# Shaping a helical minibinder against an InsQ/TnpB endonuclease

A phenylalanine, set among arginines and a lysine on a loop, gave this site its most distinctive feature: an aromatic ring in positively charged surroundings. The target was an RNA-guided endonuclease of the InsQ/TnpB family from Spirulina subsalsa, or possibly one domain of it, and the binder had 90 residues. All structures and binding effects were computed rather than measured, and may be mistaken.

Target sequence: MLNLTYNYKIIPTKEQTEKIELNLTVCQSVWNYALAQRKLWYNSRSCQVNACSIRSEYIVAPFEYPNYHTQSANLTQAKKTNDFLKSGNAQAMQQTLRKLDRAFNDMKSKGLGFPRFKRNMKSFNLVSSRIEVNGNKLKMPLLGEVKFVKSRDIPEGFKIKQVQVIKKASGYYVNLAIELDVNIPTPIPHGHALGIDVGIQSMLATSDGLILPSRSF

Starting binder sequence: SEEELKRIYKELKSLLQRLREAKDTEEFKELAKETRKKLAEYREIVLQAIAALGDESEEFVKLLEEVLALISEVYRFIAKKLEEIEKRES

Predicted complex (target, then binder):
Amino acid sequence: MLNLTYNYKIIPTKEQTEKIELNLTVCQSVWNYALAQRKLWYNSRSCQVNACSIRSEYIVAPFEYPNYHTQSANLTQAKKTNDFLKSGNAQAMQQTLRKLDRAFNDMKSKGLGFPRFKRNMKSFNLVSSRIEVNGNKLKMPLLGEVKFVKSRDIPEGFKIKQVQVIKKASGYYVNLAIELDVNIPTPIPHGHALGIDVGIQSMLATSDGLILPSRSF
Amino acid sequence: SEEELKRIYKELKSLLQRLREAKDTEEFKELAKETRKKLAEYREIVLQAIAALGDESEEFVKLLEEVLALISEVYRFIAKKLEEIEKRES
């Protein structure tokens, strides 16, 4: 199985641009809030104050370990009462939490520093089995059909599994995550560059209205 | 606002000092109860500010991180002291 990343410039409509900008903001908020929860837990992980050990006048709920599953469940609950979170794409927000979880695991396993809060998120990811190319249009989640500059052909037999939407000073772009079965011989495409997926950034988001049930210390 | 975060930071430092200087268990427990309520309030303010980050300066972000860390420090101090008190009373 060979995985490739193809980058294309997109030409979104005004409405599609607004959806991109909203989701950059929502995903940044999700990243920052989730990271703050992990920092609070990590900085207080040596504290053991719970109902079983303390008389009732000082009962403090134990912190749950904030991992992808916990934070994803919390996000689902928060969406029930938060219009800002409801306005965002569910896959983009979930992928943001997955990226945070991977970054935190990499911090532990590779000795990297803590992930940082983000102020100017430039990308988010969407996962779908229904990403298709029709002429100069890309059919994808969130945006529906978006015009793109087909700077290279996508060979037949490829599956597009994920799209990363990217904001740059020069406009909006997508990275298409393309799967190729290496057990089936394929012609070498003209102008095709076998890429390393090194251009995908961790996503950053910020907004007001991201509220999760708080826990007592 | 940056001014509000600086006020919160200063107040949390003051509360931590008062907790360290509490004369007996009863004064500590009463102050800890008051401080716990403020920690919950300030935690929410800081989390909302972090969630709403935008074009703020690096200095503002650093202040948010410092306040978040101080919240954890005050919480740790209270939790540790209450555990010690429980052991002596059992």
């Amino acid at each position: 199985m060979l995985n490739l990343t193809y980058n294309y410039k997109i030409i979104p409509t005004k409405e599609q641009t607004e959806k991109i900008e909203l989701n950059l903001t929502v995903c940044q908020s999700v990243w920052n809030y989730a990271l703050a929860q992990r920092k609070l837990w990590y900085n207080s992980r040596s504290c053991q104050v719970n109902a079983c050990s303390i008389r009732s006048e000082y009962i403090v709920a134990p912190f749950e370990y904030p991992n992808y599953h916990t934070q994803s469940a919390n996000l689902t609950q928060a969406k029930k009462t938060n219009d800002f979170l409801k306005s965002g794409n569910a896959q983009a927000m979930q992928q943001t939490l997955r990226k945070l979880d991977r970054a935190f695991n990499d911090m532990k396993s590779k000795g990297l520093g803590f992930p940082r809060f983000k102020r100017n998120m430039k990308s988010f990811n969407l996962v779908s089995s229904r990403i298709e190319v029709n002429g100069n249009k890309l059919k994808m989640p969130l945006l529906g059909e978006v015009k793109f500059v087909k700077s290279r052909d996508i060979p037949e037999g490829f599956k597009i599994k994920q799209v990363q939407v990217i904001k740059k000073a020069s406009g909006y772009y997508v990275n298409l995550a393309i799967e190729l079965d290496v057990n089936i011989p394929t012609p070498i495409p003209h102008g095709h560059a076998l890429g390393i997926d090194v251009g995908i950034q961790s996503m950053l988001a910020t907004s007001d209205g991201l509220i999760l049930p708080s826990r007592s210390f | 606002s940056e001014e509000e975060l600086k006020r919160i930071y200063k107040e949390l430092k003051s509360l931590l000092q008062r907790l360290r200087e509490a004369k007996d268990t009863e004064e500590f427990k009463e102050l800890a109860k008051e401080t716990r309520k403020k920690l919950a309030e300030y935690r929410e303010i800081v989390l909302q500010a972090i969630a709403a980050l935008g074009d703020e300066s690096e200095e503002f972000v650093k202040l948010l991180e410092e306040v978040l860390a101080l919240i954890s420090e005050v919480y740790r101090f209270i939790a540790k002291k209450l555990e010690e008190i429980e052991k002596r009373e059992s």

Binder helices 2 and 3 lay across a target helix bearing Y33, A36 and L40, and reached the target's loop residues F117 and R119. Each mutant was built from and compared with the parent, the best design up to that point.

## The target helix and its flanking loops

Per the model, I50F/S72E probably impaired recognition of the target. The phenylalanine on binder helix 2 kept the isoleucine's contacts with target N32, A36 and F117, while the glutamate on helix 3 added target L40 to its contact with N43. However, the binder shifted, and its E58 lost a salt bridge to target R119. The larger side chains may have disturbed the fit, and the parent was retained.

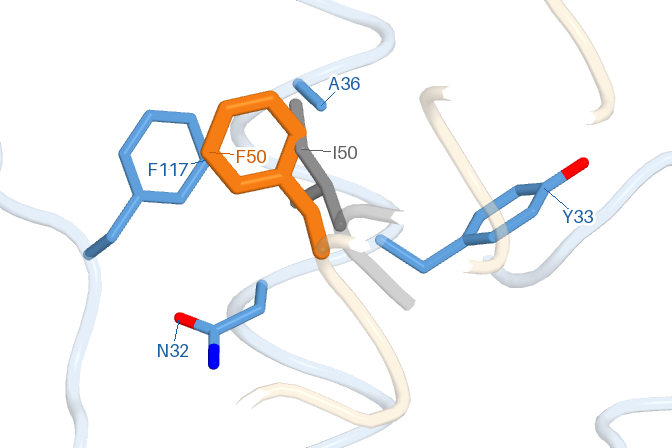
Binder I50F beside target N32, Y33, A36 and F117, with the old side chain gray, the new one orange and target residues blue. These views use one predicted model apiece and draw its polar contacts as dashes; some don't hold up in repeat predictions, and the text doesn't count them.

Once L31I/R36S was introduced, predicted binding became neither tighter nor weaker. Position 31, on helix 2, made no steady contact in either form. Binder R36 had only grazed target I59, whereas serine hydrogen-bonded to the backbone of target Y58 and I59 and packed against I59 and V60. The accompanying shift cost binder A79 its contact with target C47, so gains and losses may have cancelled. Neither substitution was kept.

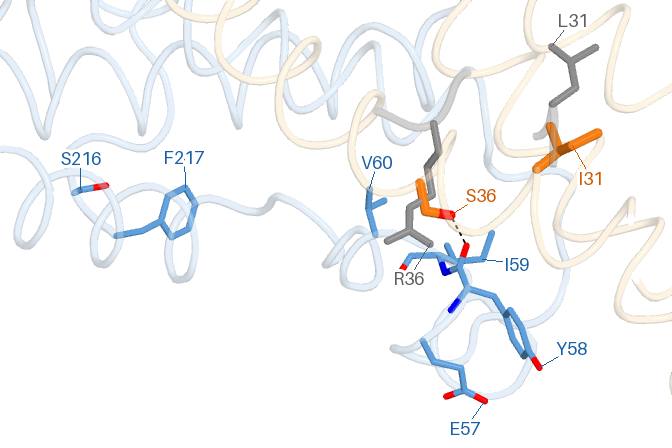
Binder L31I/R36S, with target E57, Y58, I59 and V60.

Predicted binding strength for L53M/S72A was higher than for the parent. In the loop between binder helices 2 and 3, methionine preserved the leucine's backbone hydrogen bond to target Q28 and its packing on F117, and also reached R119. Alanine at 72 touched target S44 as well as N43. The pose shifted, pairing binder E86 with target R55. A longer, flexible loop residue or a helix-favoring alanine could have helped, and both were carried forward.

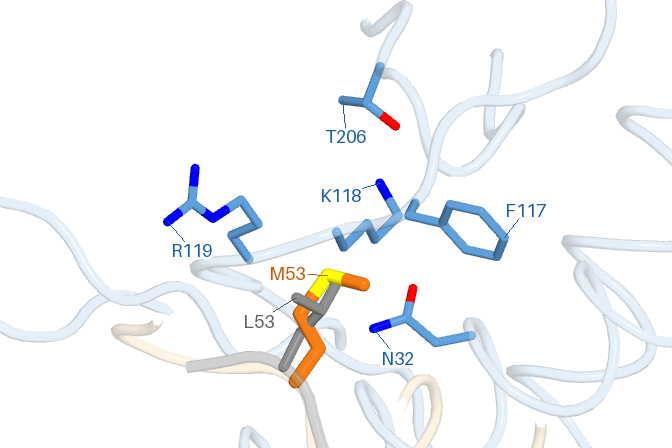
Binder L53M near target N32, F117, K118 and R119.

For Q48D/M53G, binding to the target probably improved, according to the model. Position 48, on helix 2, gave up a marginal contact with target Y33, and glycine at 53 abandoned the methionine's contacts, merely brushing target S29 and F84. Yet the binder resettled, bringing its K33 onto target Y58, R36 onto I59 and L47 onto Q37. Glycine's backbone freedom may have permitted this arrangement, although the aspartate's share was unknown. This mutant became the parent.

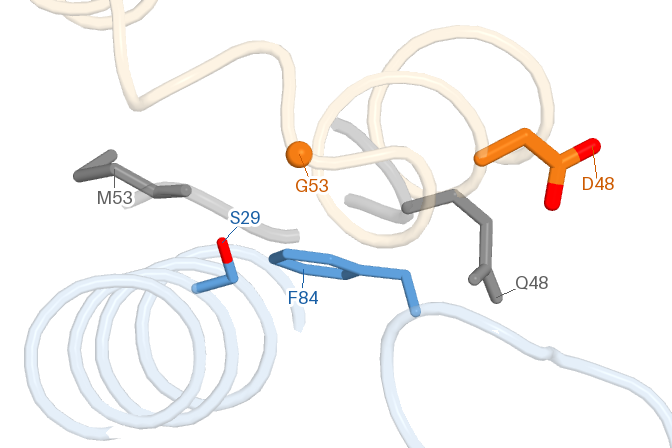
Binder Q48D/M53G with target S29 and F84, the old binder laid onto the new pose.

The model suggested that L47F/G53M impaired recognition. Phenylalanine on helix 2 covered the same target residues as leucine: Y33, A36, Q37 and L40. Methionine recovered its former contacts, but the binder moved, separating its K33 and R36 from target Y58 and I59. Restoring a side chain at 53 thus appeared to undo the preceding rearrangement, though the bulkier ring at 47 might also have contributed. The mutant was set aside.

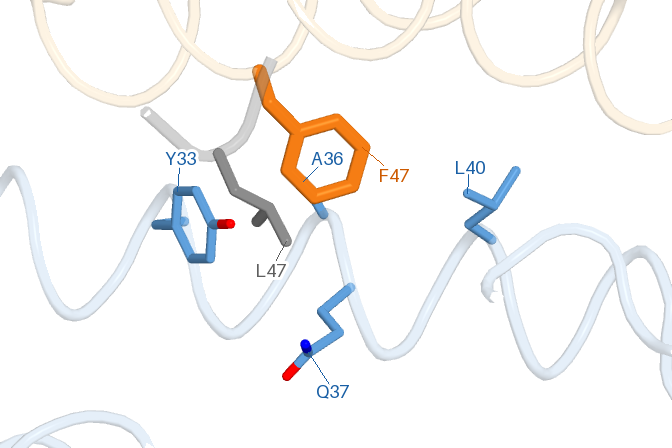
Binder L47F against target Y33, A36, Q37 and L40.

## The rim of the interface

With Q17K/R76K in place, the binder was expected to hold about as tightly as before. Position 17, on helix 1, had no steady target contact, and lysine at 76, on helix 3, skimmed target S46 just as arginine had. That exchange preserved charge at a peripheral position, which plausibly explained the indifference. The parent remained unchanged.

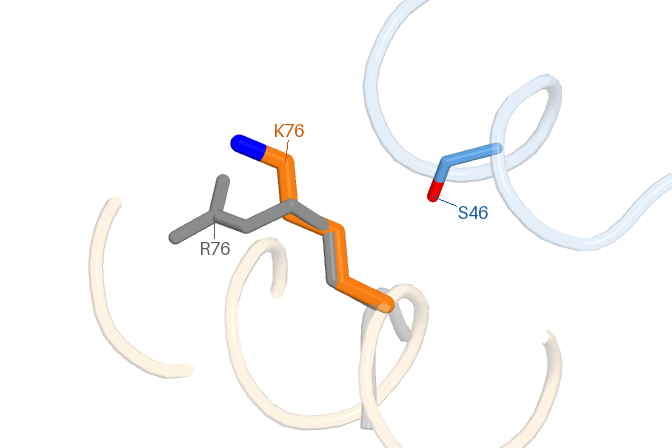
Binder R76K beside target S46.

Computed binding for K33E/R76K was far weaker than for the parent. Binder K33, on helix 2, had packed against target E57 and Y58, whereas glutamate scarcely reached Y58 and I59. Because R76K had just been tolerated, K33E was the likely cause. Lysine can lay its methylene groups against a ring while complementing a nearby acid; glutamate is shorter and would be repelled by that acid. The pair was discarded.

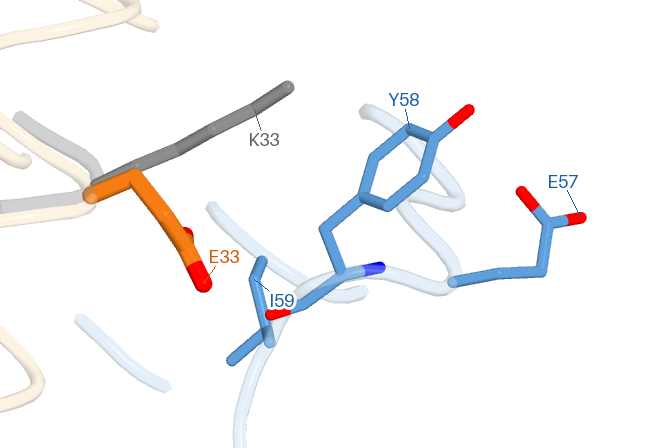
Binder K33E near target E57, Y58 and I59.

For G53V/V61N, predicted binding deteriorated sharply. No reliable pose emerged, so the new contacts could not be read. A branched valine would restrict the loop at 53, while asparagine on helix 3 replaced the nonpolar side chain that had rested on target R119. Either could have been responsible, and neither was kept.

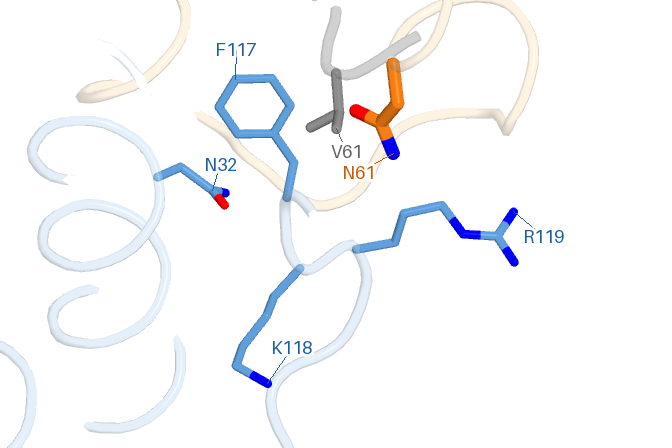
Binder V61N with target N32, F117, K118 and R119.

Per the model, R36K/E65R probably impaired recognition severely, and the complex could not be placed with confidence. In the parent, binder R36 hydrogen-bonded to the backbone of target Y58 and packed on Y58, I59 and V60. Binder E65, on helix 3, touched target F117 and formed a salt bridge with R119. Charge reversal beside that arginine seemed the likelier problem, but it was not isolated. The parent stood.

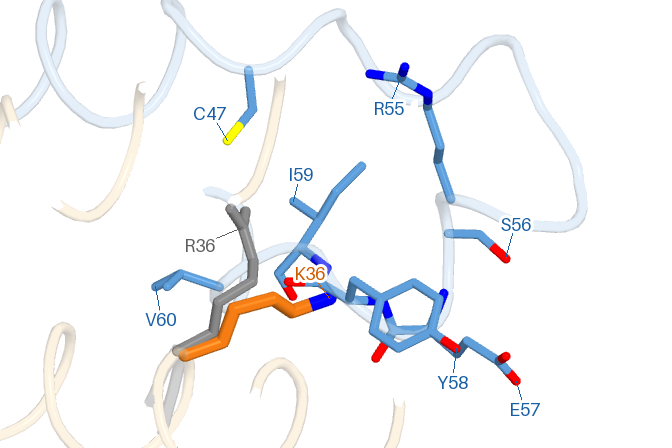
Binder R36K, laid onto the parent's pose, with target E57, Y58, I59 and V60.

## The packing faces of helices 2 and 3

Once L47H/E86M was introduced, the design became a much weaker binder in the prediction. Histidine retained contact with target Y33, A36 and Q37 but lost L40. Near the end of helix 3, methionine exchanged the glutamate's contact with target C52 and salt bridge to R55 for packing on Y58. A polar ring on a largely hydrophobic patch and a lost charge pair were both plausible costs. Neither substitution was adopted.

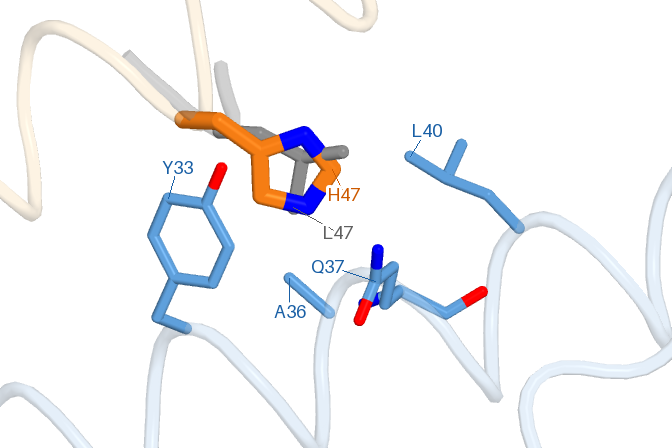
Binder L47H against target Y33, A36, Q37 and L40.

Modelled binding strength for G53M/A79F fell far below the parent's. Methionine again engaged target Q28, F117 and R119 in a shifted pose, and binder R36 lost its packing on target Y58. On helix 3, alanine had fitted against target C47, whereas phenylalanine met P62 instead. The ring may have been too large for that spot, compounding an effect of methionine. This mutant was dropped.

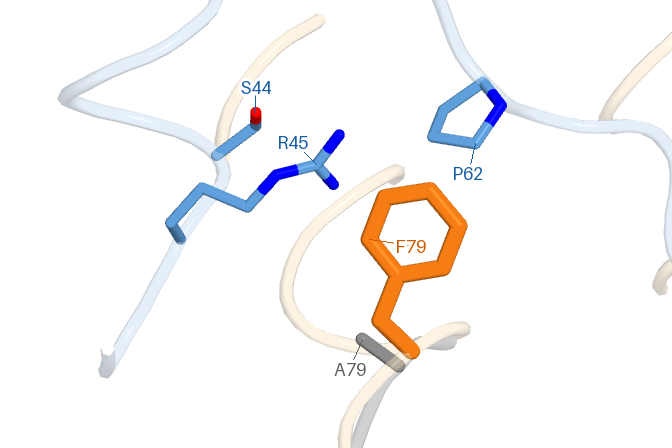
Binder A79F with target S44, R45 and P62, the old binder laid onto the new pose.

For A51G/L64Y, binding was predicted to deteriorate greatly. Binder A51, on helix 2, had packed on target Y33 and made a backbone hydrogen bond to N82; glycine only brushed S29. Tyrosine on helix 3 kept the leucine's contact with target F117 and added A36, while binder D55 lost hydrogen bonds to target Q28 and S29. A loosened helix end or crowding by tyrosine could have displaced the binder's loop. The parent was kept.

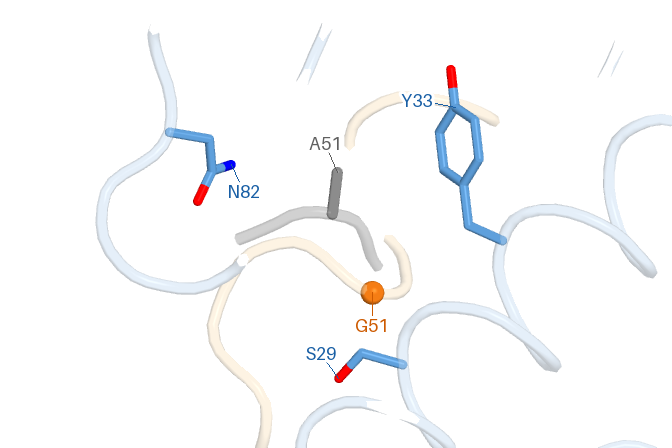
Binder A51G near target S29, Y33 and N82.

In the model, K29L/L82Y probably left recognition intact. Both original side chains had rested on target Y58. Leucine on helix 2 kept that contact and added target R55, while tyrosine on helix 3 moved to target C47 and C52. Binder R36 lost packing on target Y58 and I59, perhaps offsetting these additions. With no net gain, the pair was not carried forward.

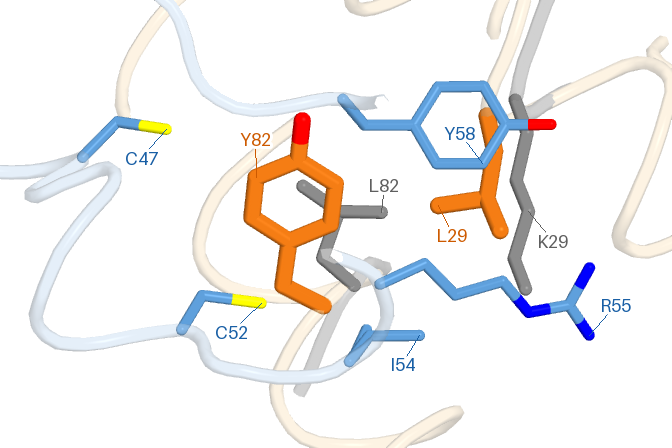
Binder K29L/L82Y among target C47, C52, I54, R55 and Y58.

## Along helix 3

With L64R/E65R introduced, the binder was expected to be far weaker. Neither arginine held a steady contact, so both positions lost their packing on target F117, and the salt bridge to R119 disappeared as the pose shifted. Two positive charges were presumably ill suited to an aromatic ring in a basic loop. Both were rejected.

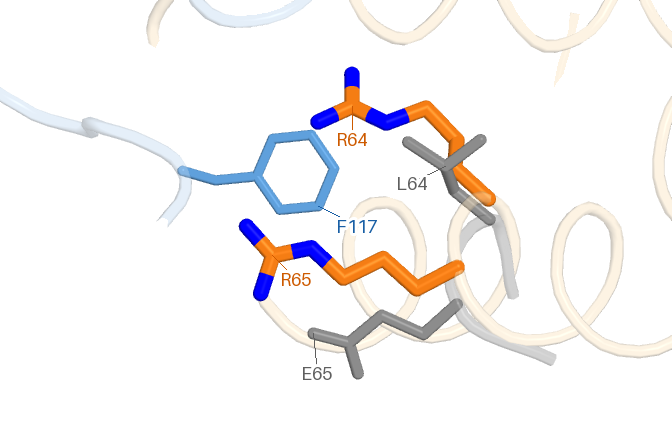
Binder L64R/E65R with target F117, the old binder laid onto the new pose.

Predicted binding strength for E65V/E86W was much lower than for the parent, and no trustworthy pose was obtained. The substitutions removed the acidic partners of target R119 and R55, respectively. Every mutant lacking binder E65 had now been predicted to fare badly, which suggested a need for its charge, although each carried a second change. The parent was retained.

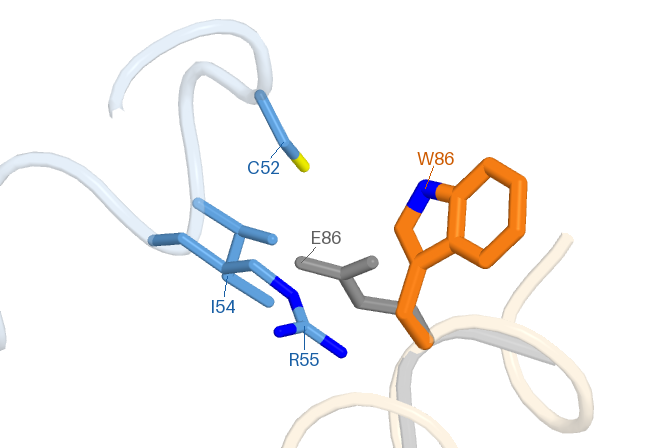
Binder E86W, laid onto the parent's pose, with target C52, I54 and R55.

For Y75E/E86M, binding probably persisted unchanged, by the model's estimate. Tyrosine had packed on target N43, S44 and V60, whereas glutamate only skirted N43 and S44. Methionine gave up the salt bridge to target R55 and touched I54. The contacts did not explain why these losses cost so little, but tolerance of E86M here pointed to L47H as the earlier liability. The mutant was not adopted.

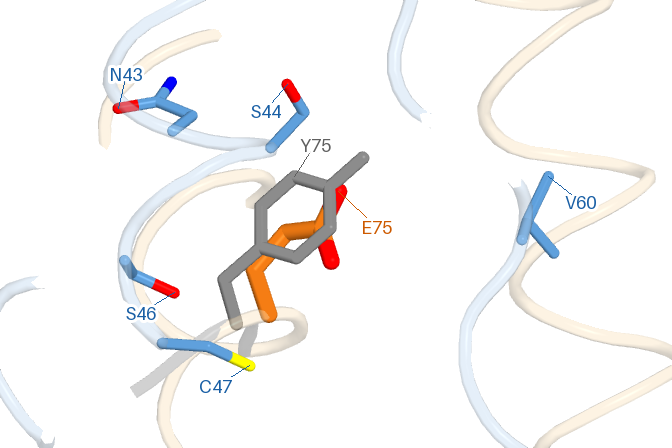
Binder Y75E beside target N43, S44 and V60.

## What the target wants from a binder

The best design overall carried Q48D/L53G/S72A relative to the start. It had a confidently modelled interface and was predicted to bind far better than the starting design.

Final binder sequence: SEEELKRIYKELKSLLQRLREAKDTEEFKELAKETRKKLAEYREIVLDAIAAGGDESEEFVKLLEEVLALIAEVYRFIAKKLEEIEKRES

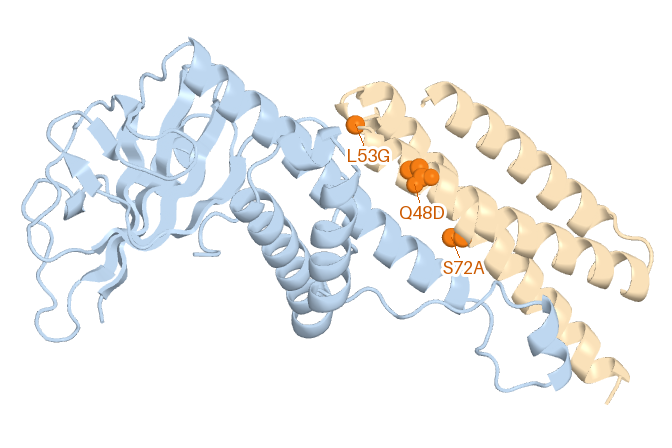
The final complex, with the target pale blue, the binder pale orange and side chains that differ from the start as orange spheres.

The predictions favored a compact hydrophobic center, with binder L47 and L68 against target A36 and L40, and binder A51 against target Y33. At the target's F117 and R119, they favored nonpolar binder residues at 61 and 64 and an acid at 65. Facing target E57 and Y58, they favored a long, positive side chain at binder position 33, with binder R36 alongside in the best design. Glycine at 53 accompanied the preferred pose, in which binder D55 hydrogen-bonded to target Q28, S29 and N32.

The predictions argued most directly against an acid at binder position 33 and histidine at 47. Mutants with arginine at 64 or 65, a side chain restored at 53, or an aromatic ring at 47, 50, 64 or 79 also fared worse, although paired substitutions left the individual blame uncertain. Binder positions 17, 29, 31, 75, 76, 82 and 86 each tolerated at least one replacement, and appeared to offer the most freedom.